Researcher: The binder covers a patch of a bacterial DUF86 domain-containing protein where a loop meets helices bearing acidic and basic side chains.

The target sequence is: MYFVNREEIDNLLIYVEELIPELQQAGMETTTERLALERATHMSVEVMIDVGNKMIDGFIMRDPGSYHDIIDILMDEKVLPYEEENQYKRIIDMRKAVVREYTTVSHERLLSEWNECLGSLRQFPERIRHYLNAELGSVSAFTKE

The starting minibinder, 84 residues long, is: GREELLRRIAETKDRIEDTIEYHEDDEIAAAQVVAEARESGGGPEEVAYYAREYGYIQRRIAAMIIFLPQHQAELARLEAELAS

Co-folded model of the target and the binder:
Amino acid sequence: MYFVNREEIDNLLIYVEELIPELQQAGMETTTERLALERATHMSVEVMIDVGNKMIDGFIMRDPGSYHDIIDILMDEKVLPYEEENQYKRIIDMRKAVVREYTTVSHERLLSEWNECLGSLRQFPERIRHYLNAELGSVSAFTKE
Amino acid sequence: GREELLRRIAETKDRIEDTIEYHEDDEIAAAQVVAEARESGGGPEEVAYYAREYGYIQRRIAAMIIFLPQHQAELARLEAELAS
Repeated sequence: MYFVNREEIDNLLIYVEELIPELQQAGMETTTERLALERATHMSVEVMIDVGNKMIDGFIMRDPGSYHDIIDILMDEKVLPYEEENQYKRIIDMRKAVVREYTTVSHERLLSEWNECLGSLRQFPERIRHYLNAELGSVSAFTKE
Repeated sequence: GREELLRRIAETKDRIEDTIEYHEDDEIAAAQVVAEARESGGGPEEVAYYAREYGYIQRRIAAMIIFLPQHQAELARLEAELAS
């Protein structure tokens, strides 16, 4: 029996869906705009990582050895399309800039990356929900058991 | 060529850093699961939930321990190739 908390996953997906318009309209002219871009980038990456780990754990997929491996596993399991491997991994790659190297972030670089990769983030919630519906149907599994 | 080899070296270094960072974050997550388990009511459902969460994190940490030396060996191989 799978232990998939669909409610937790859906809450994360809803959260990232709220961030997508912010990333689409993001600017870098003011300090406020730059901080918003950094936060929306960071949180969008964290959602992908958290949802990915919940999918991997809940469906008993192979264990990831790195952040990039999360994307590889989801592609191997046909959750995400191989055609967008580059885009999903580039989204993951922004984590280092906003989490570990935040004093030297290039906002121009972040905007450039989102210009090319936001489409993949936009499709991510649909792809997760599609997989959940296909594998679990309409019945939610309780995760605390 | 040399440019391709340098690119692969940089990518492998990034993978190593990515693996280490994920490992560090999961060690923190494991400690947090233990703390939350200690603060819970200790009912059977809570115990099963936290044990499962902890198990998943420990399995990821174990995978990183296996994969990290493999990435380091690949980096060494690429750097040796560059030097030849």

Modeller: The binder meets that surface with its first and second helices. All structures and binding effects here are computed and would need confirming by experiment.

Researcher: Does Glu24→Leu, in the binder's first helix, improve, impair or maintain binding?

Modeller: It likely impairs it. Glu24 forms a salt bridge with target Arg100, whereas uncharged leucine finds no lasting partner. Binder Asp25 also loses its bridge to that arginine, and binder Asp18 its backbone hydrogen bonds to the target. New contacts elsewhere apparently do not compensate.

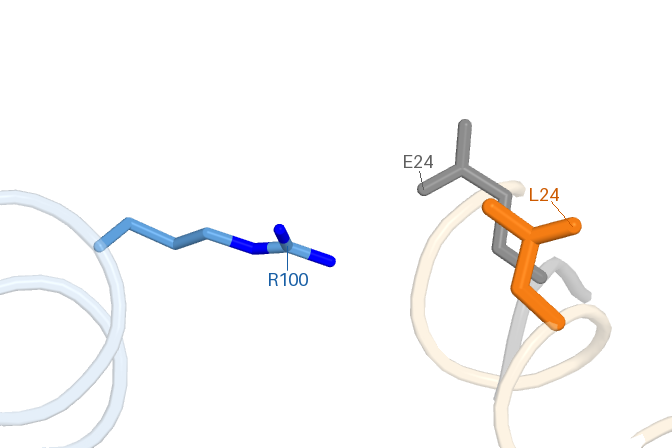
Glu24→Leu is shown with target Arg100, with the old side chain gray, the new one orange and the target residue blue. Dashes in these pictures mark polar contacts in a single prediction; the text counts only contacts that most of the models share.

Researcher: Would Tyr56→Arg, in the second helix, hurt the binder's grip?

Modeller: Yes, it is predicted to weaken binding. Tyr56 rests against target Asp57. Arginine might seem a natural partner for that acid, but the variant cannot be placed reliably on the target, so contacts do not explain the loss.

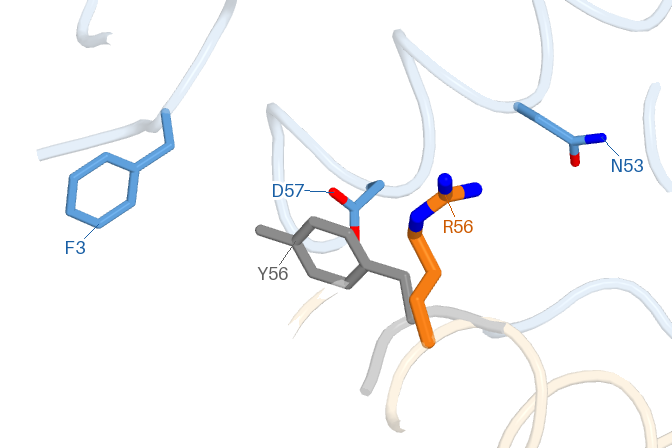
Tyr56→Arg is shown with target Phe3, Asn53 and Asp57.

Researcher: Is binding enhanced by Arg59→Leu, a turn further along?

Modeller: No, predicted binding is diminished. Arg59 lies against Asp63 in the target's loop and forms a salt bridge with it. This variant has no dependable pose, plausibly because leucine cannot pair with the charge.

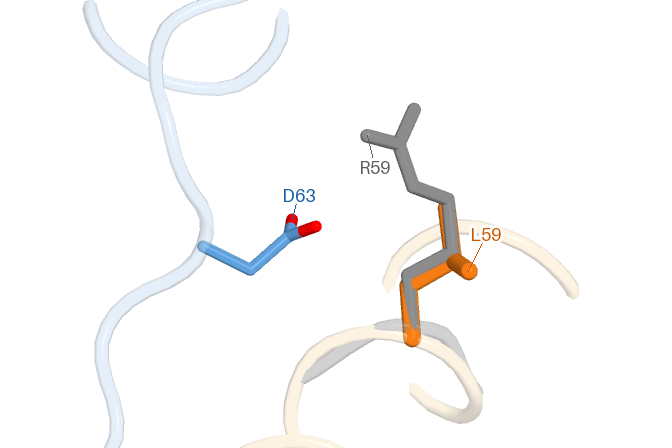
Arg59→Leu is shown with target Asp63.

Researcher: What is your estimate for Glu24→Gln: better, worse or unchanged binding?

Modeller: Likely worse. Glutamine keeps glutamate's shape but loses the bridge to target Arg100. Binder Glu17 and Asp18 pair with that arginine instead, giving up some of their earlier bonds. Together with the leucine result, this suggests that the charge at position 24 matters.

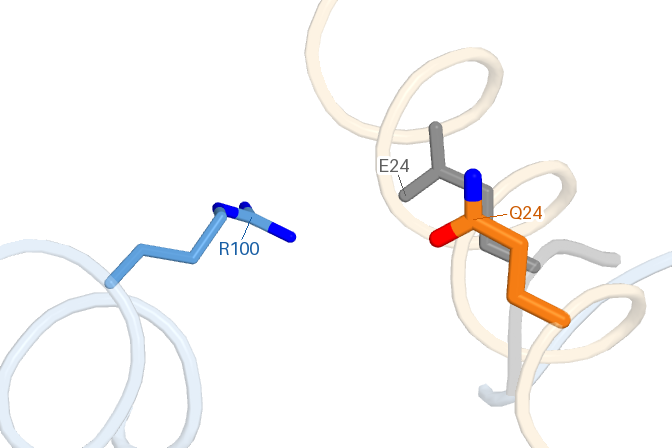
Glu24→Gln is shown with target Arg100.

Researcher: Would Tyr22→His/Glu45→Phe loosen the binder's hold?

Modeller: Yes, the predicted loss is large. In the first helix, Tyr22 hydrogen-bonds to target Asn53 and covers target Pro64, Gly65, Ser66, Tyr67 and Ile70. Glu45, in the second, makes no lasting contact. The variant's placement is uncertain. A smaller, more polar ring may cover the loop poorly, but the substitutions cannot be judged separately.

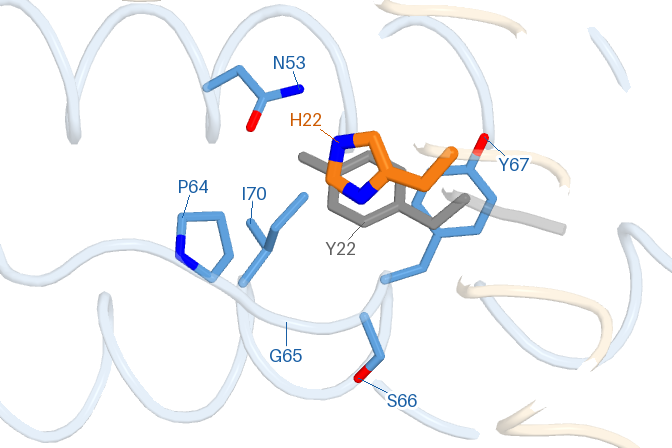
Tyr22→His is shown with target Asn53, Pro64 through Tyr67, and Ile70.

Researcher: Does Tyr56→Arg/Phe67→Tyr, both in the second helix, enhance binding?

Modeller: No, it is expected to diminish it. Binder Phe67 has no regular contact with the target at this stage, and no reliable pose emerges. Tyr56→Arg is unfavorable alone, so it could account for the result.

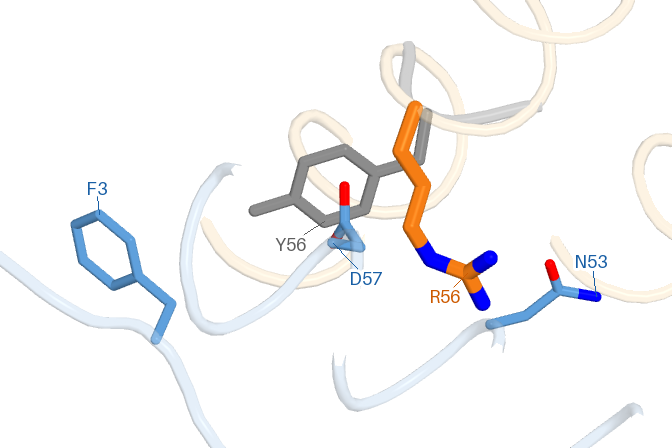
Tyr56→Arg is shown with target Phe3, Asn53 and Asp57.

Researcher: Estimate whether Glu21→Tyr/Tyr22→Phe, in the first helix, improves, impairs or maintains binding.

Modeller: It likely improves it, and becomes the current lead. Glu21 touches target Arg100, while Tyr21 lies against target Lys96 as well; aromatic rings can suit such long basic side chains. Phe22 gives up the hydrogen bond to target Asn53 but keeps the ring's packing. Either substitution, or both, could supply the gain.

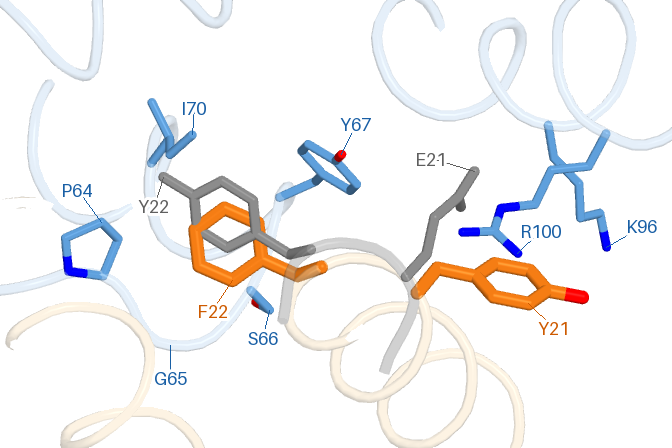
Glu21→Tyr/Tyr22→Phe is shown with target Pro64 through Tyr67, Ile70, Lys96 and Arg100.

Researcher: Would adding Asp14→Asn, earlier in that helix, hurt the grip?

Modeller: No, it is predicted to improve it, and joins the current lead. Asp14 has no consistent partner, whereas asparagine hydrogen-bonds to target Asp93. Removing a negative charge near that acid may also relieve repulsion.

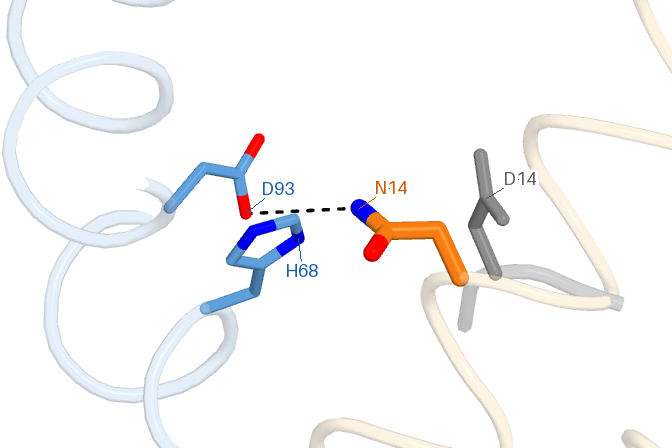
Asp14→Asn is shown with target His68 and Asp93.

Researcher: Is binding enhanced by Arg59→Pro/Arg60→Tyr?

Modeller: No, computed binding is greatly diminished, with no trustworthy pose. These second-helix arginines bridge to target Asp63 and Asp57 respectively, and Arg60 also touches target Asn53 and Pro64. Both charges disappear and proline may distort the helix, though each substitution's share is unknown.

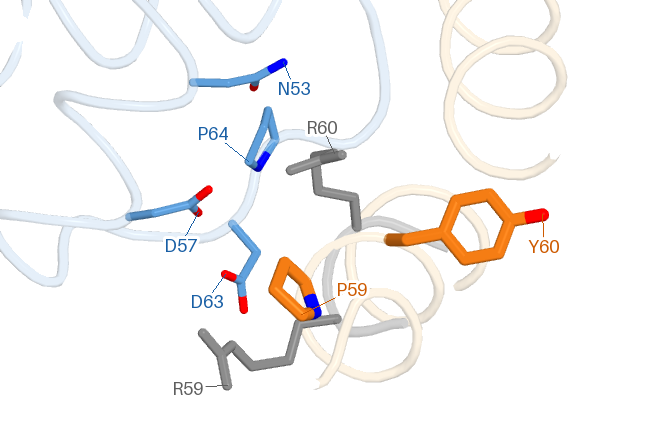
Arg59→Pro/Arg60→Tyr is laid onto the earlier design's pose, with target Asn53, Asp57, Asp63 and Pro64.

Researcher: Does Tyr56→Asn improve, impair or maintain binding?

Modeller: It likely maintains it, so the current lead keeps tyrosine. Asparagine still sits against target Asp57 and adds a hydrogen bond to it, suggesting that a ring is not essential here.

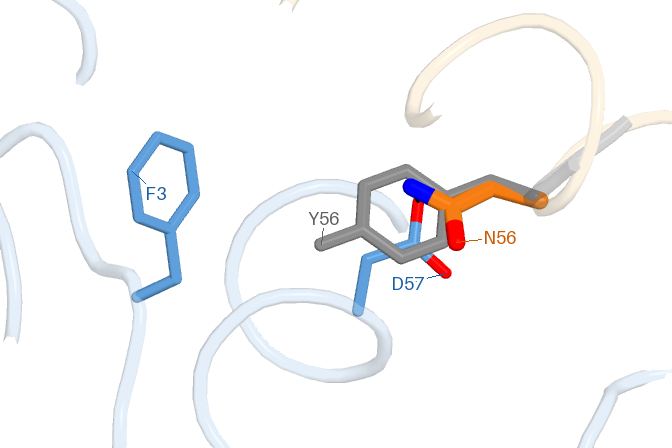
Tyr56→Asn is shown with target Phe3 and Asp57.

Researcher: Would Asp18→Ile/Arg59→Asn weaken the grip?

Modeller: Yes, severely, according to the prediction. From the first helix, Asp18 hydrogen-bonds to target Ser66 and the backbone of target Tyr67 and His68. Isoleucine's side chain cannot do that, and Asn59 cannot form a salt bridge with target Asp63. Either loss may contribute, and how this variant sits is unresolved.

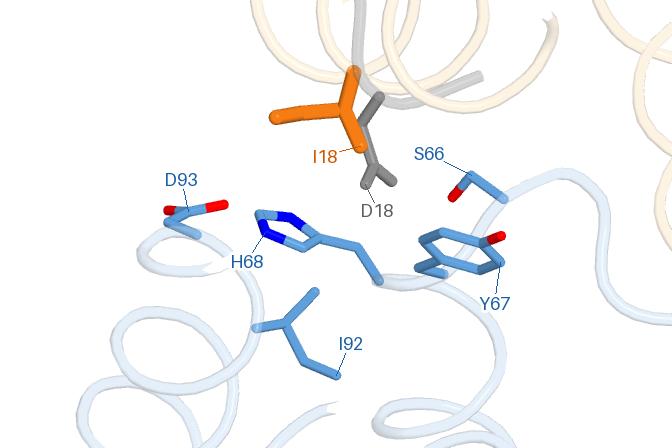
Asp18→Ile is shown with target Ser66, Tyr67, His68, Ile92 and Asp93.

Researcher: Is binding enhanced by Met64→Ser, in the second helix?

Modeller: Yes, modelled binding is enhanced, and serine enters the current lead. Both side chains touch target Gly65, but serine also hydrogen-bonds to its backbone. The smaller residue may allow a closer fit, since binder Phe67 now reaches that glycine and binder Phe22 regains a contact with target Ile70 that is lost with Asp14→Asn. Binder Asn14, however, loses its bond to target Asp93.

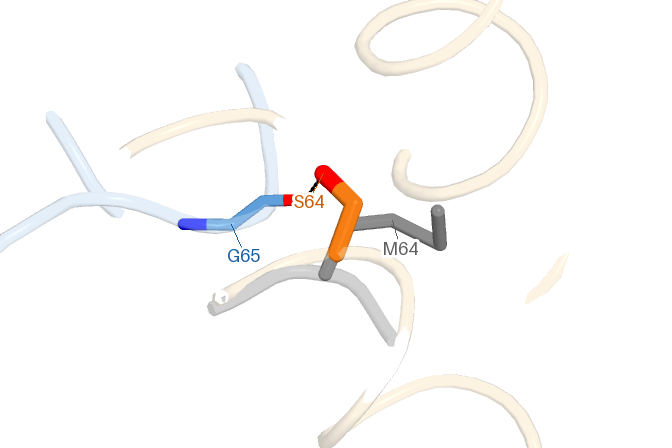
Met64→Ser is shown with target Gly65.

Researcher: What is your estimate for Tyr56→Glu/Arg60→Val?

Modeller: It likely impairs binding. Both positions lose contact with target Asp57, and of arginine's partners valine keeps only target Pro64. Adding a negative charge near a target acid while removing a positive one is plausibly unfavorable, though neither effect is isolated.

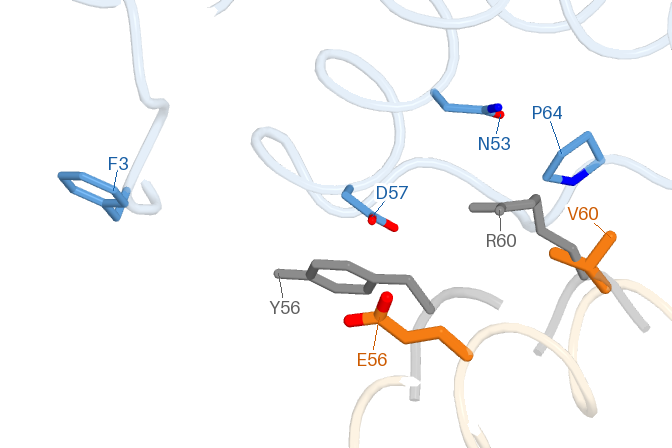
Tyr56→Glu/Arg60→Val is shown with target Phe3, Asn53, Asp57 and Pro64.

Researcher: Would Tyr21→Gln/Tyr49→Lys hurt the binder's hold?

Modeller: No, binding is expected to hold steady, and the current lead stays. Gln21 still touches target Arg100 but no longer target Lys96. In the second helix, Tyr49 only grazes target Glu8, and lysine finds no stable partner. Neither ring seems indispensable.

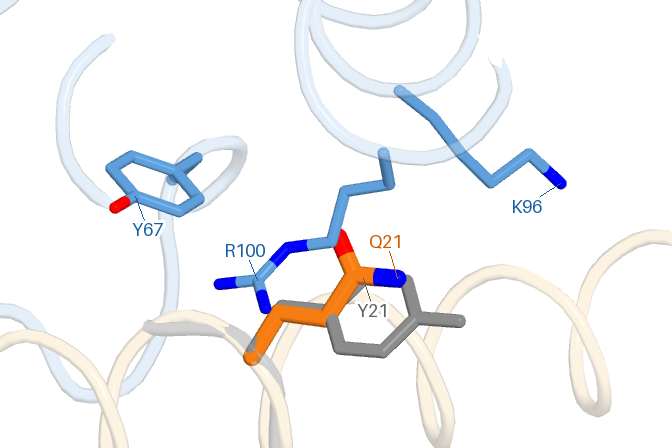
Tyr21→Gln is shown with target Tyr67, Lys96 and Arg100.

Researcher: Does Phe22→Asn enhance binding?

Modeller: No, predicted binding falls sharply, and no convincing pose remains. Phe22 spreads over target Pro64 through Tyr67 and Ile70. A small polar amide probably cannot replace that broad nonpolar face.

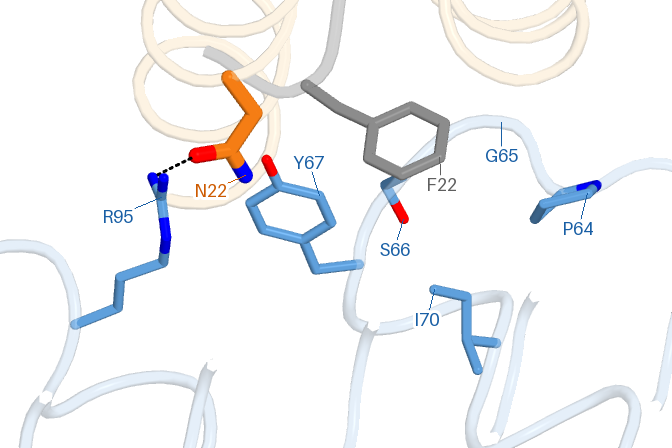
Phe22→Asn is shown with target Pro64 through Tyr67, Ile70 and Arg95.

Researcher: Does Asp25→Thr, in the first helix, improve, impair or maintain binding?

Modeller: It likely impairs it. Threonine preserves the hydrogen bond to target Tyr67 but loses the salt bridges to target Arg95 and Arg100, which points to the value of the charge.

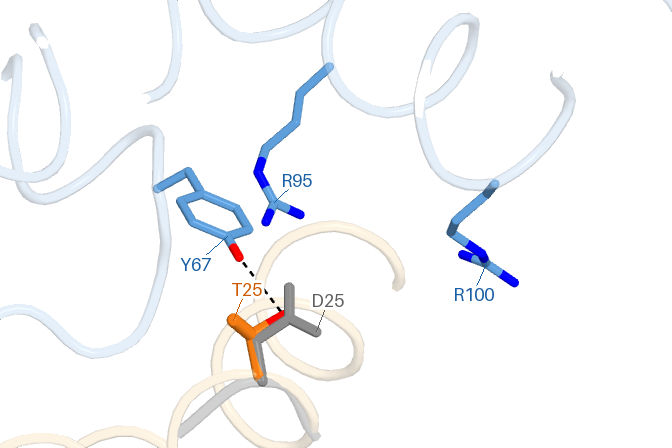
Asp25→Thr is shown with target Tyr67, Arg95 and Arg100.

Researcher: Would Arg59→Lys hurt the grip?

Modeller: No, predicted binding is about the same, and arginine stays. Lysine still lies against target Asp63, though without the salt bridge. Since leucine fares worse, a nearby positive charge may be enough.

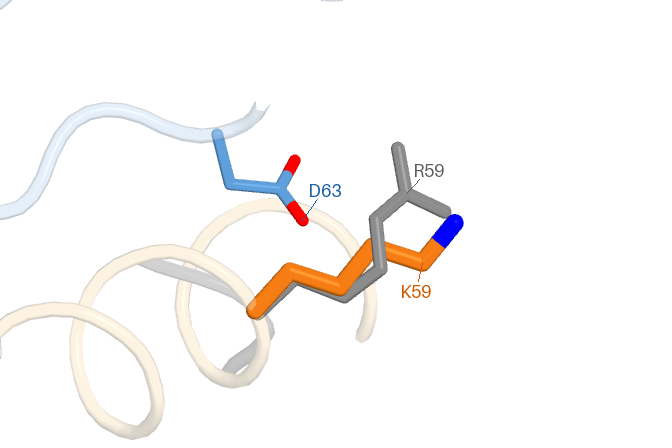
Arg59→Lys is shown with target Asp63.

Researcher: Which design is best overall?

Modeller: The one carrying Asp14→Asn/Glu21→Tyr/Tyr22→Phe/Met64→Ser. It is predicted to bind far better than the start, and its interface is modelled with confidence.

Its sequence is: GREELLRRIAETKNRIEDTIYFHEDDEIAAAQVVAEARESGGGPEEVAYYAREYGYIQRRIAASIIFLPQHQAELARLEAELAS

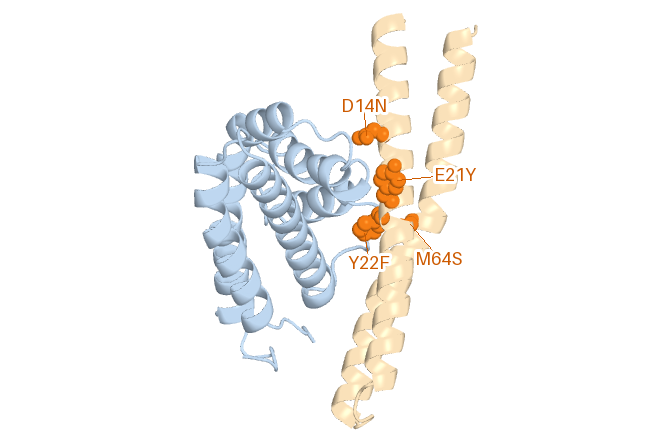
The final complex shows the target in pale blue and the binder in pale orange, with side chains that differ from the start as orange spheres.

Researcher: What does this target want from a binder?

Modeller: On the binder's first helix, the predictions favor a large aromatic ring at 22 over the target's loop, and acids at 24 and 25 facing target Arg100, the latter also reaching target Arg95. Binder Asp18 supplies hydrogen bonds to the target's backbone, and binder Glu17 pairs with target Lys96, though neither is varied alone. Neutral asparagine is preferred to aspartate at 14, while 21 appears more tolerant.

On the second helix, they favor a positive side chain at 59 beside target Asp63, probably arginine at 60 for target Asp57, tyrosine or asparagine at 56, and a small hydrogen-bonding serine at 64 against target Gly65. They argue against neutralizing 24, 25 or 59, putting arginine at 56, or shrinking 22 to a small polar residue.